Tuning a minibinder against N-myc and STAT interactor

The target is N-myc and STAT interactor, represented by this sequence: MKQKAVADLLDQSNKQAIERTRIQKNQQEQLFLIHEQNNKLRKEIEVLKMNLAAKKAKRGELRRSFSLQQCLLEKKMKFVCLEEDKDENECTNMSCCFHVATKIPLTVNQGEALIQFEEEAVAQQLIRKHNHIINLENKEVALKACPVALAMGTKFKTHVKLSQKAMRVSNIPNVDIAEEWMREKLELLFYKAKLGEIQSIIYDPFLQEATVTFCQPIALNEIIWHGQYGINVFGKTHFLTVSPLRQINVEKVQMFSGTSRKAVLLIGINAEQKDEENVEDMIEIHFQKPSNGGGEVDRVTYIPKEQKLPILR

The starting design is a three-helix minibinder of 64 residues: MTREEMLEFMKKEVLKLPPDASQEQREQAFYEIMQVVAQNVDSLEDLIQYSADAMEIIQWRVSN

Co-folded model of the target and the binder:
């Protein structure tokens, strides 16, 4: 009887130890899973914070790019015939001339506001006074009223000079072979493609690019349309991008500008970023009063100065 | 839009031109291509680079 009682106690003790180990292991696994979930959630919060900051910056950029209703220039583009020049360098010259209306005719910088009035006379009166004092957030703020200049569009000419003997090769694979071996593979590849005898290859493995110069003029048509060549390195096929070697020069021919006579640019606003709508309201209230030289306001847009983001509650 | 997608668009549009397209037809094709490009880029530098690409592709079509 006593021997059985001791055996039963030992067996019960062993069973309790095994069960205690299982419980501890399960608890450790649950803690690990919770930690993994917490880490995942923290990473998601950081991504959301970054996306929110990016959207706020994008919104600020779009507000600075405020478009007035009278930006009316239409895009017009004209292709200019190429002047074919056969000189000793054997280059093909092309040009085009085009006029691009500005999608964003006015940029409002940080610490500036754009205010648009119903009547032109109001806006011009405020501009003539130039210096104004307003009450923002129980502080007097000195600001300047300036005319609104609009960038309506630009006419410019693009000149392209194409080499007839050289081409650019990009996306050259960064593999563990000597530069000389890569150069030889490129020579063989382009010889097999019947582009001609190669005079030189200037290869930059860091940029993964090369300039290939041929002894004779090359068929630019085939380069432009074929555009990609396969090279086999270590049993894998890599696709190189081949393009004409070109030089681009841009000449601004004419700029078109105007003014908005119903709008005023307010400069020197030093207020906290967090309350941009409140700042807009205070500006509107001040300049709606005829005693301040103002009148009926159609719209106010304020771009706050970039500051450290507050913790939202 | 990626650069590869934009170049493929340009090539597709230029193939609609006959090989003997007039200067006016080439200019209209360039205009239409660059309207699409302008809607898909926000940088003047990209617009300029794509204008060079479009000119090159149109030149190929004329030259066969």
């Amino acid at each position: 009887m006593k021997q059985k009682a001791v055996a039963d106690l030992l067996d019960q003790s062993n069973k309790q130890a095994i069960e205690r180990t299982r419980i501890q292991k399960n608890q450790q696994e649950q803690l690990f899973l919770i930690h993994e979930q917490n880490n995942k959630l923290r990473k998601e919060i950081e991504v959301l914070k970054m996306n929110l900051a990016a959207k706020k910056a994008k919104r600020g950029e779009l507000r600075r790019s405020f478009s007035l209703q009278q930006c009316l220039l239409e895009k017009k583009m004209k292709f200019v015939c190429l002047e074919e020049d056969k000189d000793e360098n054997e280059c093909t010259n092309m040009s085009c001339c085009f006029h691009v209306a500005t999608k964003i005719p006015l940029t409002v910088n940080q610490g500036e506001a754009l205010i648009q009035f119903e009547e032109e006379a109001v806006a011009q009166q405020l501009i003539r006074k130039h210096n104004h004092i307003i009450n923002l957030e129980n502080k007097e703020v000195a600001l300047k009223a300036c005319p609104v200049a609009l960038a309506m569009g630009t006419k410019f000419k693009t000149h392209v000079k194409l080499s007839q003997k050289a081409m650019r090769v990009s996306n050259i694979p960064n593999v563990d072979i000597a530069e000389e071996w890569m150069r030889e593979k490129l020579e063989l590849l382009f010889y097999k493609a019947k582009l001609g005898e190669i005079q030189s290859i200037i290869y930059d493995p860091f940029l993964q690019e090369a300039t290939v110069t041929f002894c004779q003029p090359i068929a630019l048509n085939e380069i432009i349309w074929h555009g990609q060549y396969g090279i086999n390195v270590f049993g894998k096929t890599h696709f190189l991008t081949v393009s004409p070697l070109r030089q681009i020069n841009v000449e601004k021919v004419q700029m078109f500008s105007g003014t908005s006579r119903k709008a005023v640019l307010l400069i020197g606003i030093n207020a906290e970023q967090k309350d941009e709508e409140n700042v807009e309201d205070m500006i509107e209230i001040h300049f709606q009063k005829p005693s301040n030289g103002g009148g009926e306001v159609d719209r106010v847009t304020y771009i706050p100065k970039e500051q450290k983001l507050p913790i939202l509650r | 839009m990626t650069r590869e997608e934009m170049l493929e668009f340009m090539k597709k549009e230029v193939l609609k031109l006959p090989p003997d397209a007039s200067q006016e037809q080439r200019e209209q094709a360039f205009y239409e291509i660059m309207q699409v490009v302008a809607q898909n880029v926000d940088s003047l530098e990209d617009l300029i680079q794509y204008s060079a690409d479009a000119m090159e592709i149109i030149q190929w079509r004329v030259s066969n």

The site is a largely hydrophobic surface formed by target strands carrying M77, F79, M94, C96, F98 and V160, with the charged R246 on another strand and I224 and W225 on a nearby helix. The binder lays its second and third helices against the strands, while its first helix and C-terminal loop meet W225. All structures and binding changes here are computed predictions, not measurements. Each variant is compared with the reference, meaning the best design so far.

What does R26K do in the binder's second helix? It raises predicted affinity and becomes the reference. The arginine only grazes target F79 and the lysine has no lasting contact, so any benefit is probably indirect. Elsewhere, binder K11 and Q49 gain hydrogen bonds with target W225 and R246, and binder A52 replaces M55 against target V160.

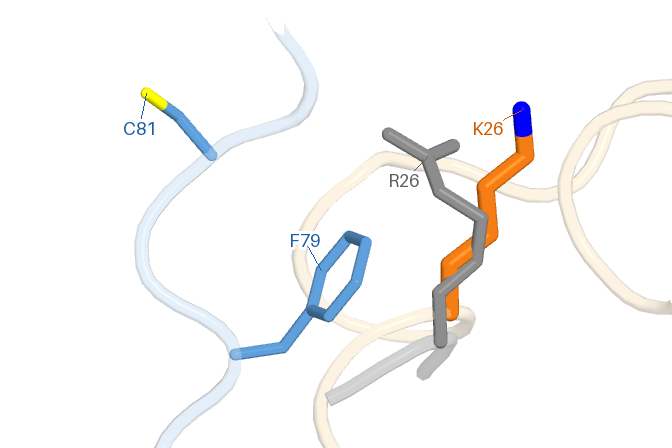
R26K beside target F79 and C81, with the old side chain in gray, the new one in orange and target residues in blue. In every panel, a dashed line is a polar contact in that particular model; a bond that most other predictions lack is treated as absent in the text.

How does L15W fare in the first helix? It is a far poorer predicted binder. Tryptophan rests against target W225 as leucine does, but the pose shifts, and binder K11 loses its hydrogen bond to W225 while V14 loses its packing there. The larger ring may crowd its neighbors out.

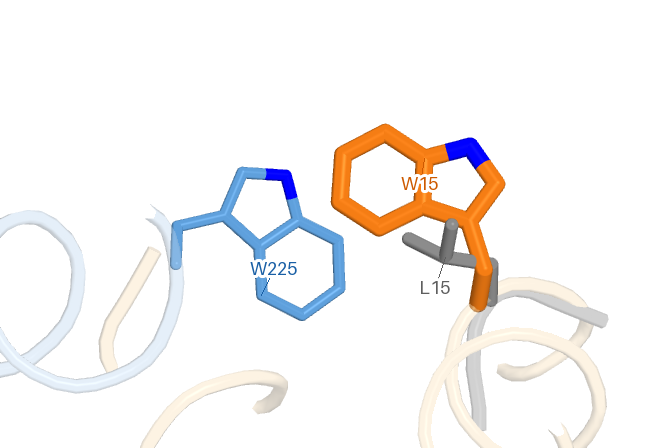
L15W beside target W225, with the old binder laid onto the new pose.

What about E27D in the second helix? Predicted affinity is essentially unchanged. Aspartate keeps the charge but is a carbon shorter, and it only brushes target F79, which glutamate leans on. That packing seems to contribute little.

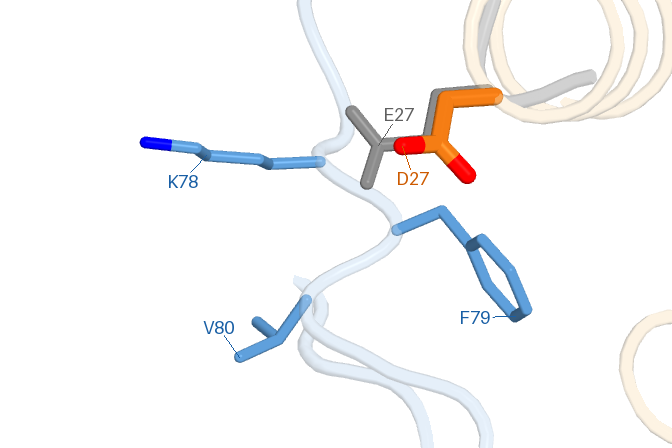
E27D near target K78, F79 and V80.

What follows from E4K, a charge reversal in the first helix? Predicted affinity is much lower. Glutamate hardly reaches target Q228 and lysine has no stable partner, so the local contacts don't explain the drop. The pose moves, however, and the K11, Q49 and A52 contacts that arrived with R26K disappear.

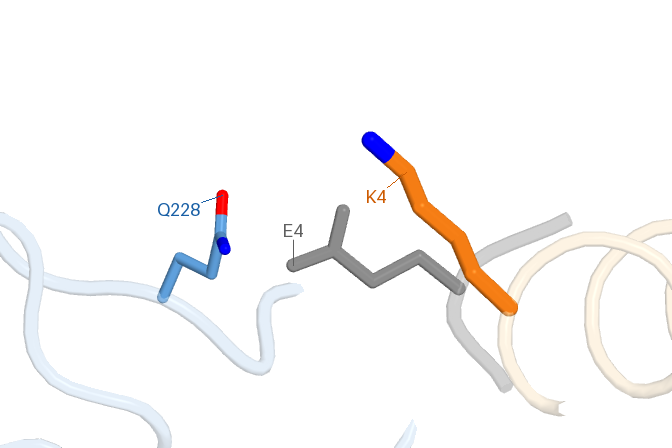
E4K shown with target Q228.

How does A52G play out in the third helix? The variant is a much poorer predicted binder, with no reliable placement on the target. Alanine's methyl group sits against target V160 and R246. Glycine removes that group and tends to loosen helices, and either effect could account for the loss.

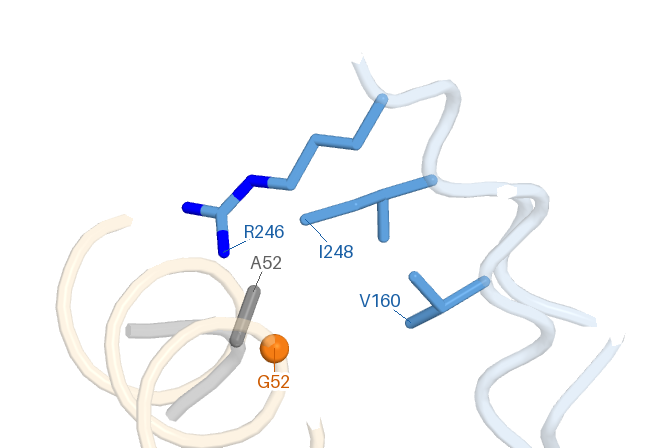
A52G with target V160, R246 and I248.

Does Y31F, which removes a hydroxyl from the second helix, change anything? Predicted affinity falls sharply. Tyrosine only skims target K75, whereas phenylalanine settles against target M77. The binder shifts, and its V14 and I57 lose their packing with target W225, which may cost more than the new hydrophobic contact returns.

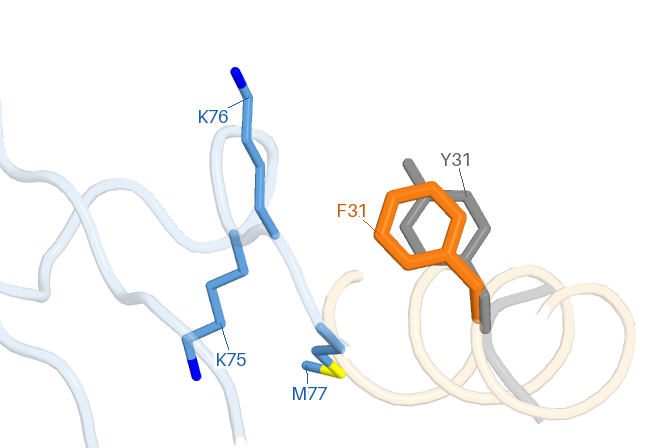
Y31F near target K75, K76 and M77.

What happens with I48L in the third helix? It makes a poorer predicted binder. Isoleucine meets target T158, I248 and V250, while leucine keeps V250 and trades the others for F98. The two are similarly hydrophobic, which suggests that isoleucine's branch close to the backbone fits this spot better.

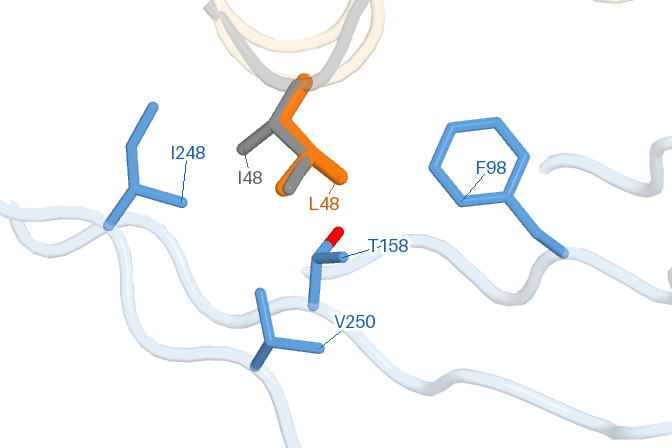
I48L among target F98, T158, I248 and V250.

Where does W60Y, in the C-terminal loop, lead? Predicted affinity is higher, and this variant, which also carries R26K, becomes the reference. Both rings lie against target L162, L220, N221 and I224, and the backbone hydrogen bond to target W225 persists. Tyrosine gives up packing with target T92 and M94 but forms a hydrogen bond to T92. Its hydroxyl plausibly suits the polar edge of this patch.

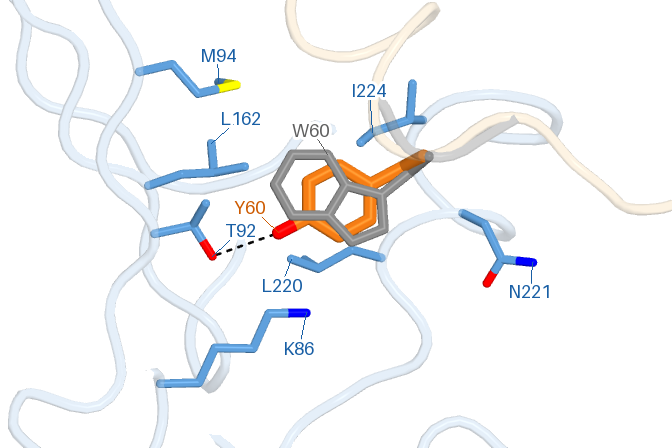
W60Y with target T92, M94, L162, L220, N221 and I224.

What is the effect of Q49K in the third helix? Predicted binding stays about level. Glutamine hydrogen bonds to target R246, while lysine makes only glancing contact with R246 and I248. Losing those bonds and placing a positive charge near arginine looks costly, and the contacts don't explain why it is tolerated.

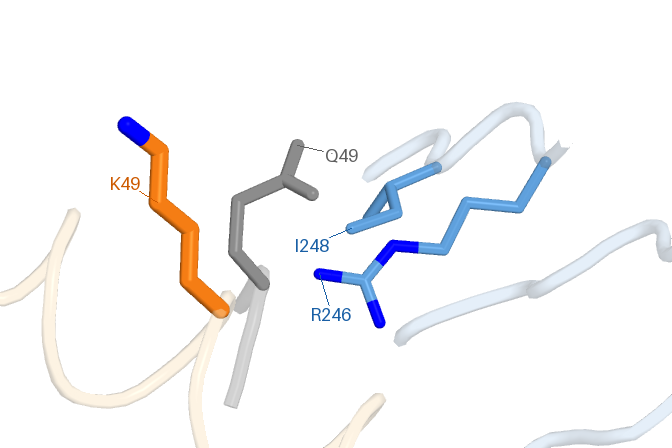
Q49K beside target R246 and I248.

How does Y31F behave with W60Y in place? This time predicted affinity hardly moves. The ring exchanges packing against target M77 for packing against E74, without the earlier shift in pose. The effect of removing this hydroxyl appears to depend on the rest of the design and how it sits.

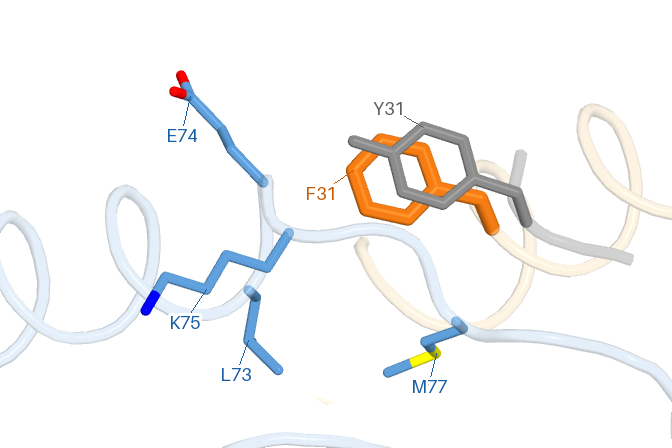
Y31F near target L73, E74, K75 and M77.

What comes of L15A in the first helix? The result is a comparable predicted binder. Alanine scarcely reaches target W225, which leucine rests against, while binder F30 and I58 pick up contacts with target M77 and F79. Taken with L15W, this suggests that the position tolerates losing bulk more readily than gaining it.

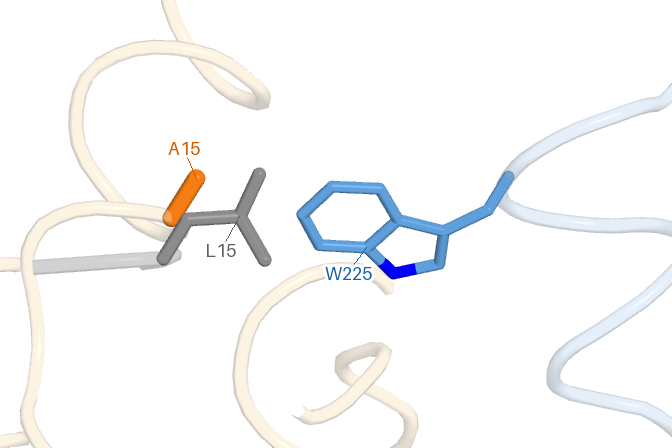
L15A beside target W225.

Does M55I matter in the third helix? It leaves predicted affinity much as it is. Isoleucine keeps methionine's contacts with target F79, M94 and C96 but loses S95 and V160, and binder M34 gains packing against target F98. A shorter hydrophobic side chain seems to cover enough of this surface.

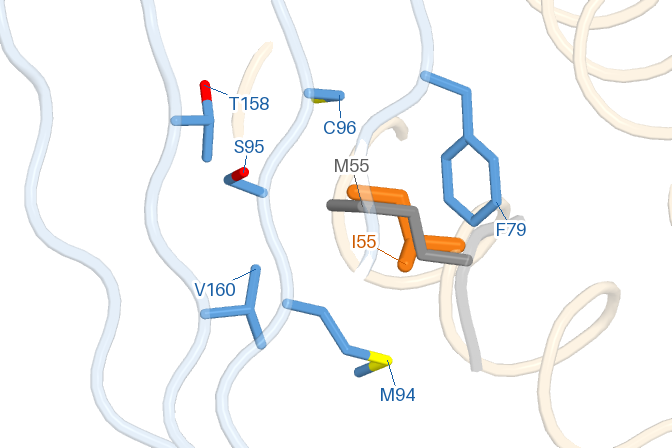
M55I with target F79, M94, S95, C96 and V160.

What does E27N bring to the second helix? There is no appreciable change in predicted affinity. Asparagine stays against target F79, and its amide adds a hydrogen bond to that residue's backbone. The new bond may do little more than replace one with water.

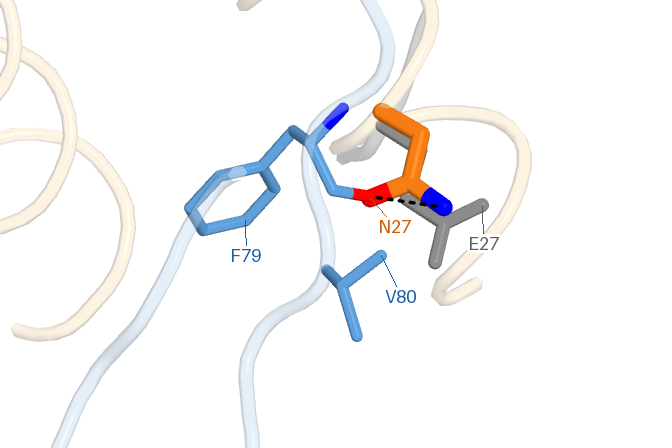
E27N beside target F79 and V80.

And how does E27F, an aromatic ring at the same position, compare? It is about as good a predicted binder as the reference. Phenylalanine extends the contact from target F79 to V80, C81 and L82. The pose shifts, with binder M34 moving from target M77 to F79, so the added packing may be offset by the rearrangement.

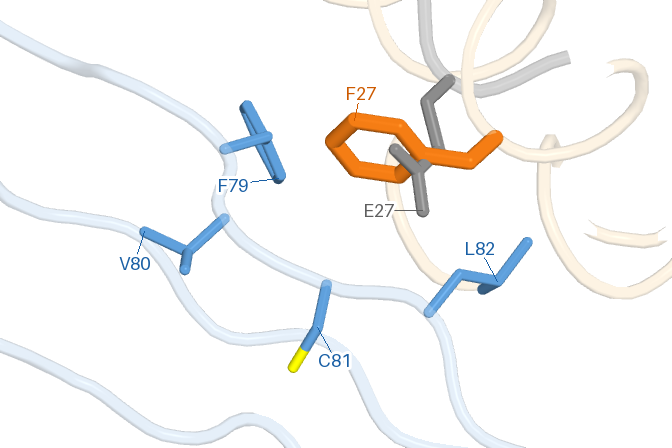
E27F with target F79, V80, C81 and L82.

The best design carries R26K/W60Y and is a far better predicted binder than the start, with a confidently modelled interface. Its sequence is: MTREEMLEFMKKEVLKLPPDASQEQKEQAFYEIMQVVAQNVDSLEDLIQYSADAMEIIQYRVSN

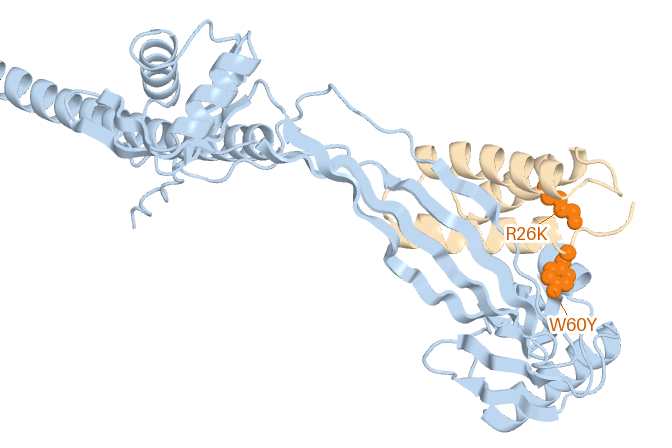
The final complex, with the target in pale blue, the binder in pale orange and the R26K/W60Y side chains as orange spheres.

Against this target, the predictions favor a third helix that fits the strands closely, with isoleucine at binder position 48, alanine at 52 and a hydrophobic residue such as methionine or isoleucine at 55. Binder D53 and E56 form salt bridges with target R246, and binder F30 and M34 cover target F79 and M77, though no variant tests these residues. At binder position 60, tyrosine is preferred to tryptophan, probably because it combines aromatic packing with a hydrogen bond to target T92. Lysine is preferred to arginine at 26, despite having no steady contact.

Binder positions 27 and 49 accept the replacements tried, and 15 takes leucine or alanine. The predictions argue against tryptophan at 15, glycine at 52, leucine at 48 and lysine at 4, while phenylalanine at 31 is neutral at best. They also favor preserving the contacts of binder K11, V14 and I57 with target W225, since several of the largest predicted losses come with a shifted pose that disturbs this group.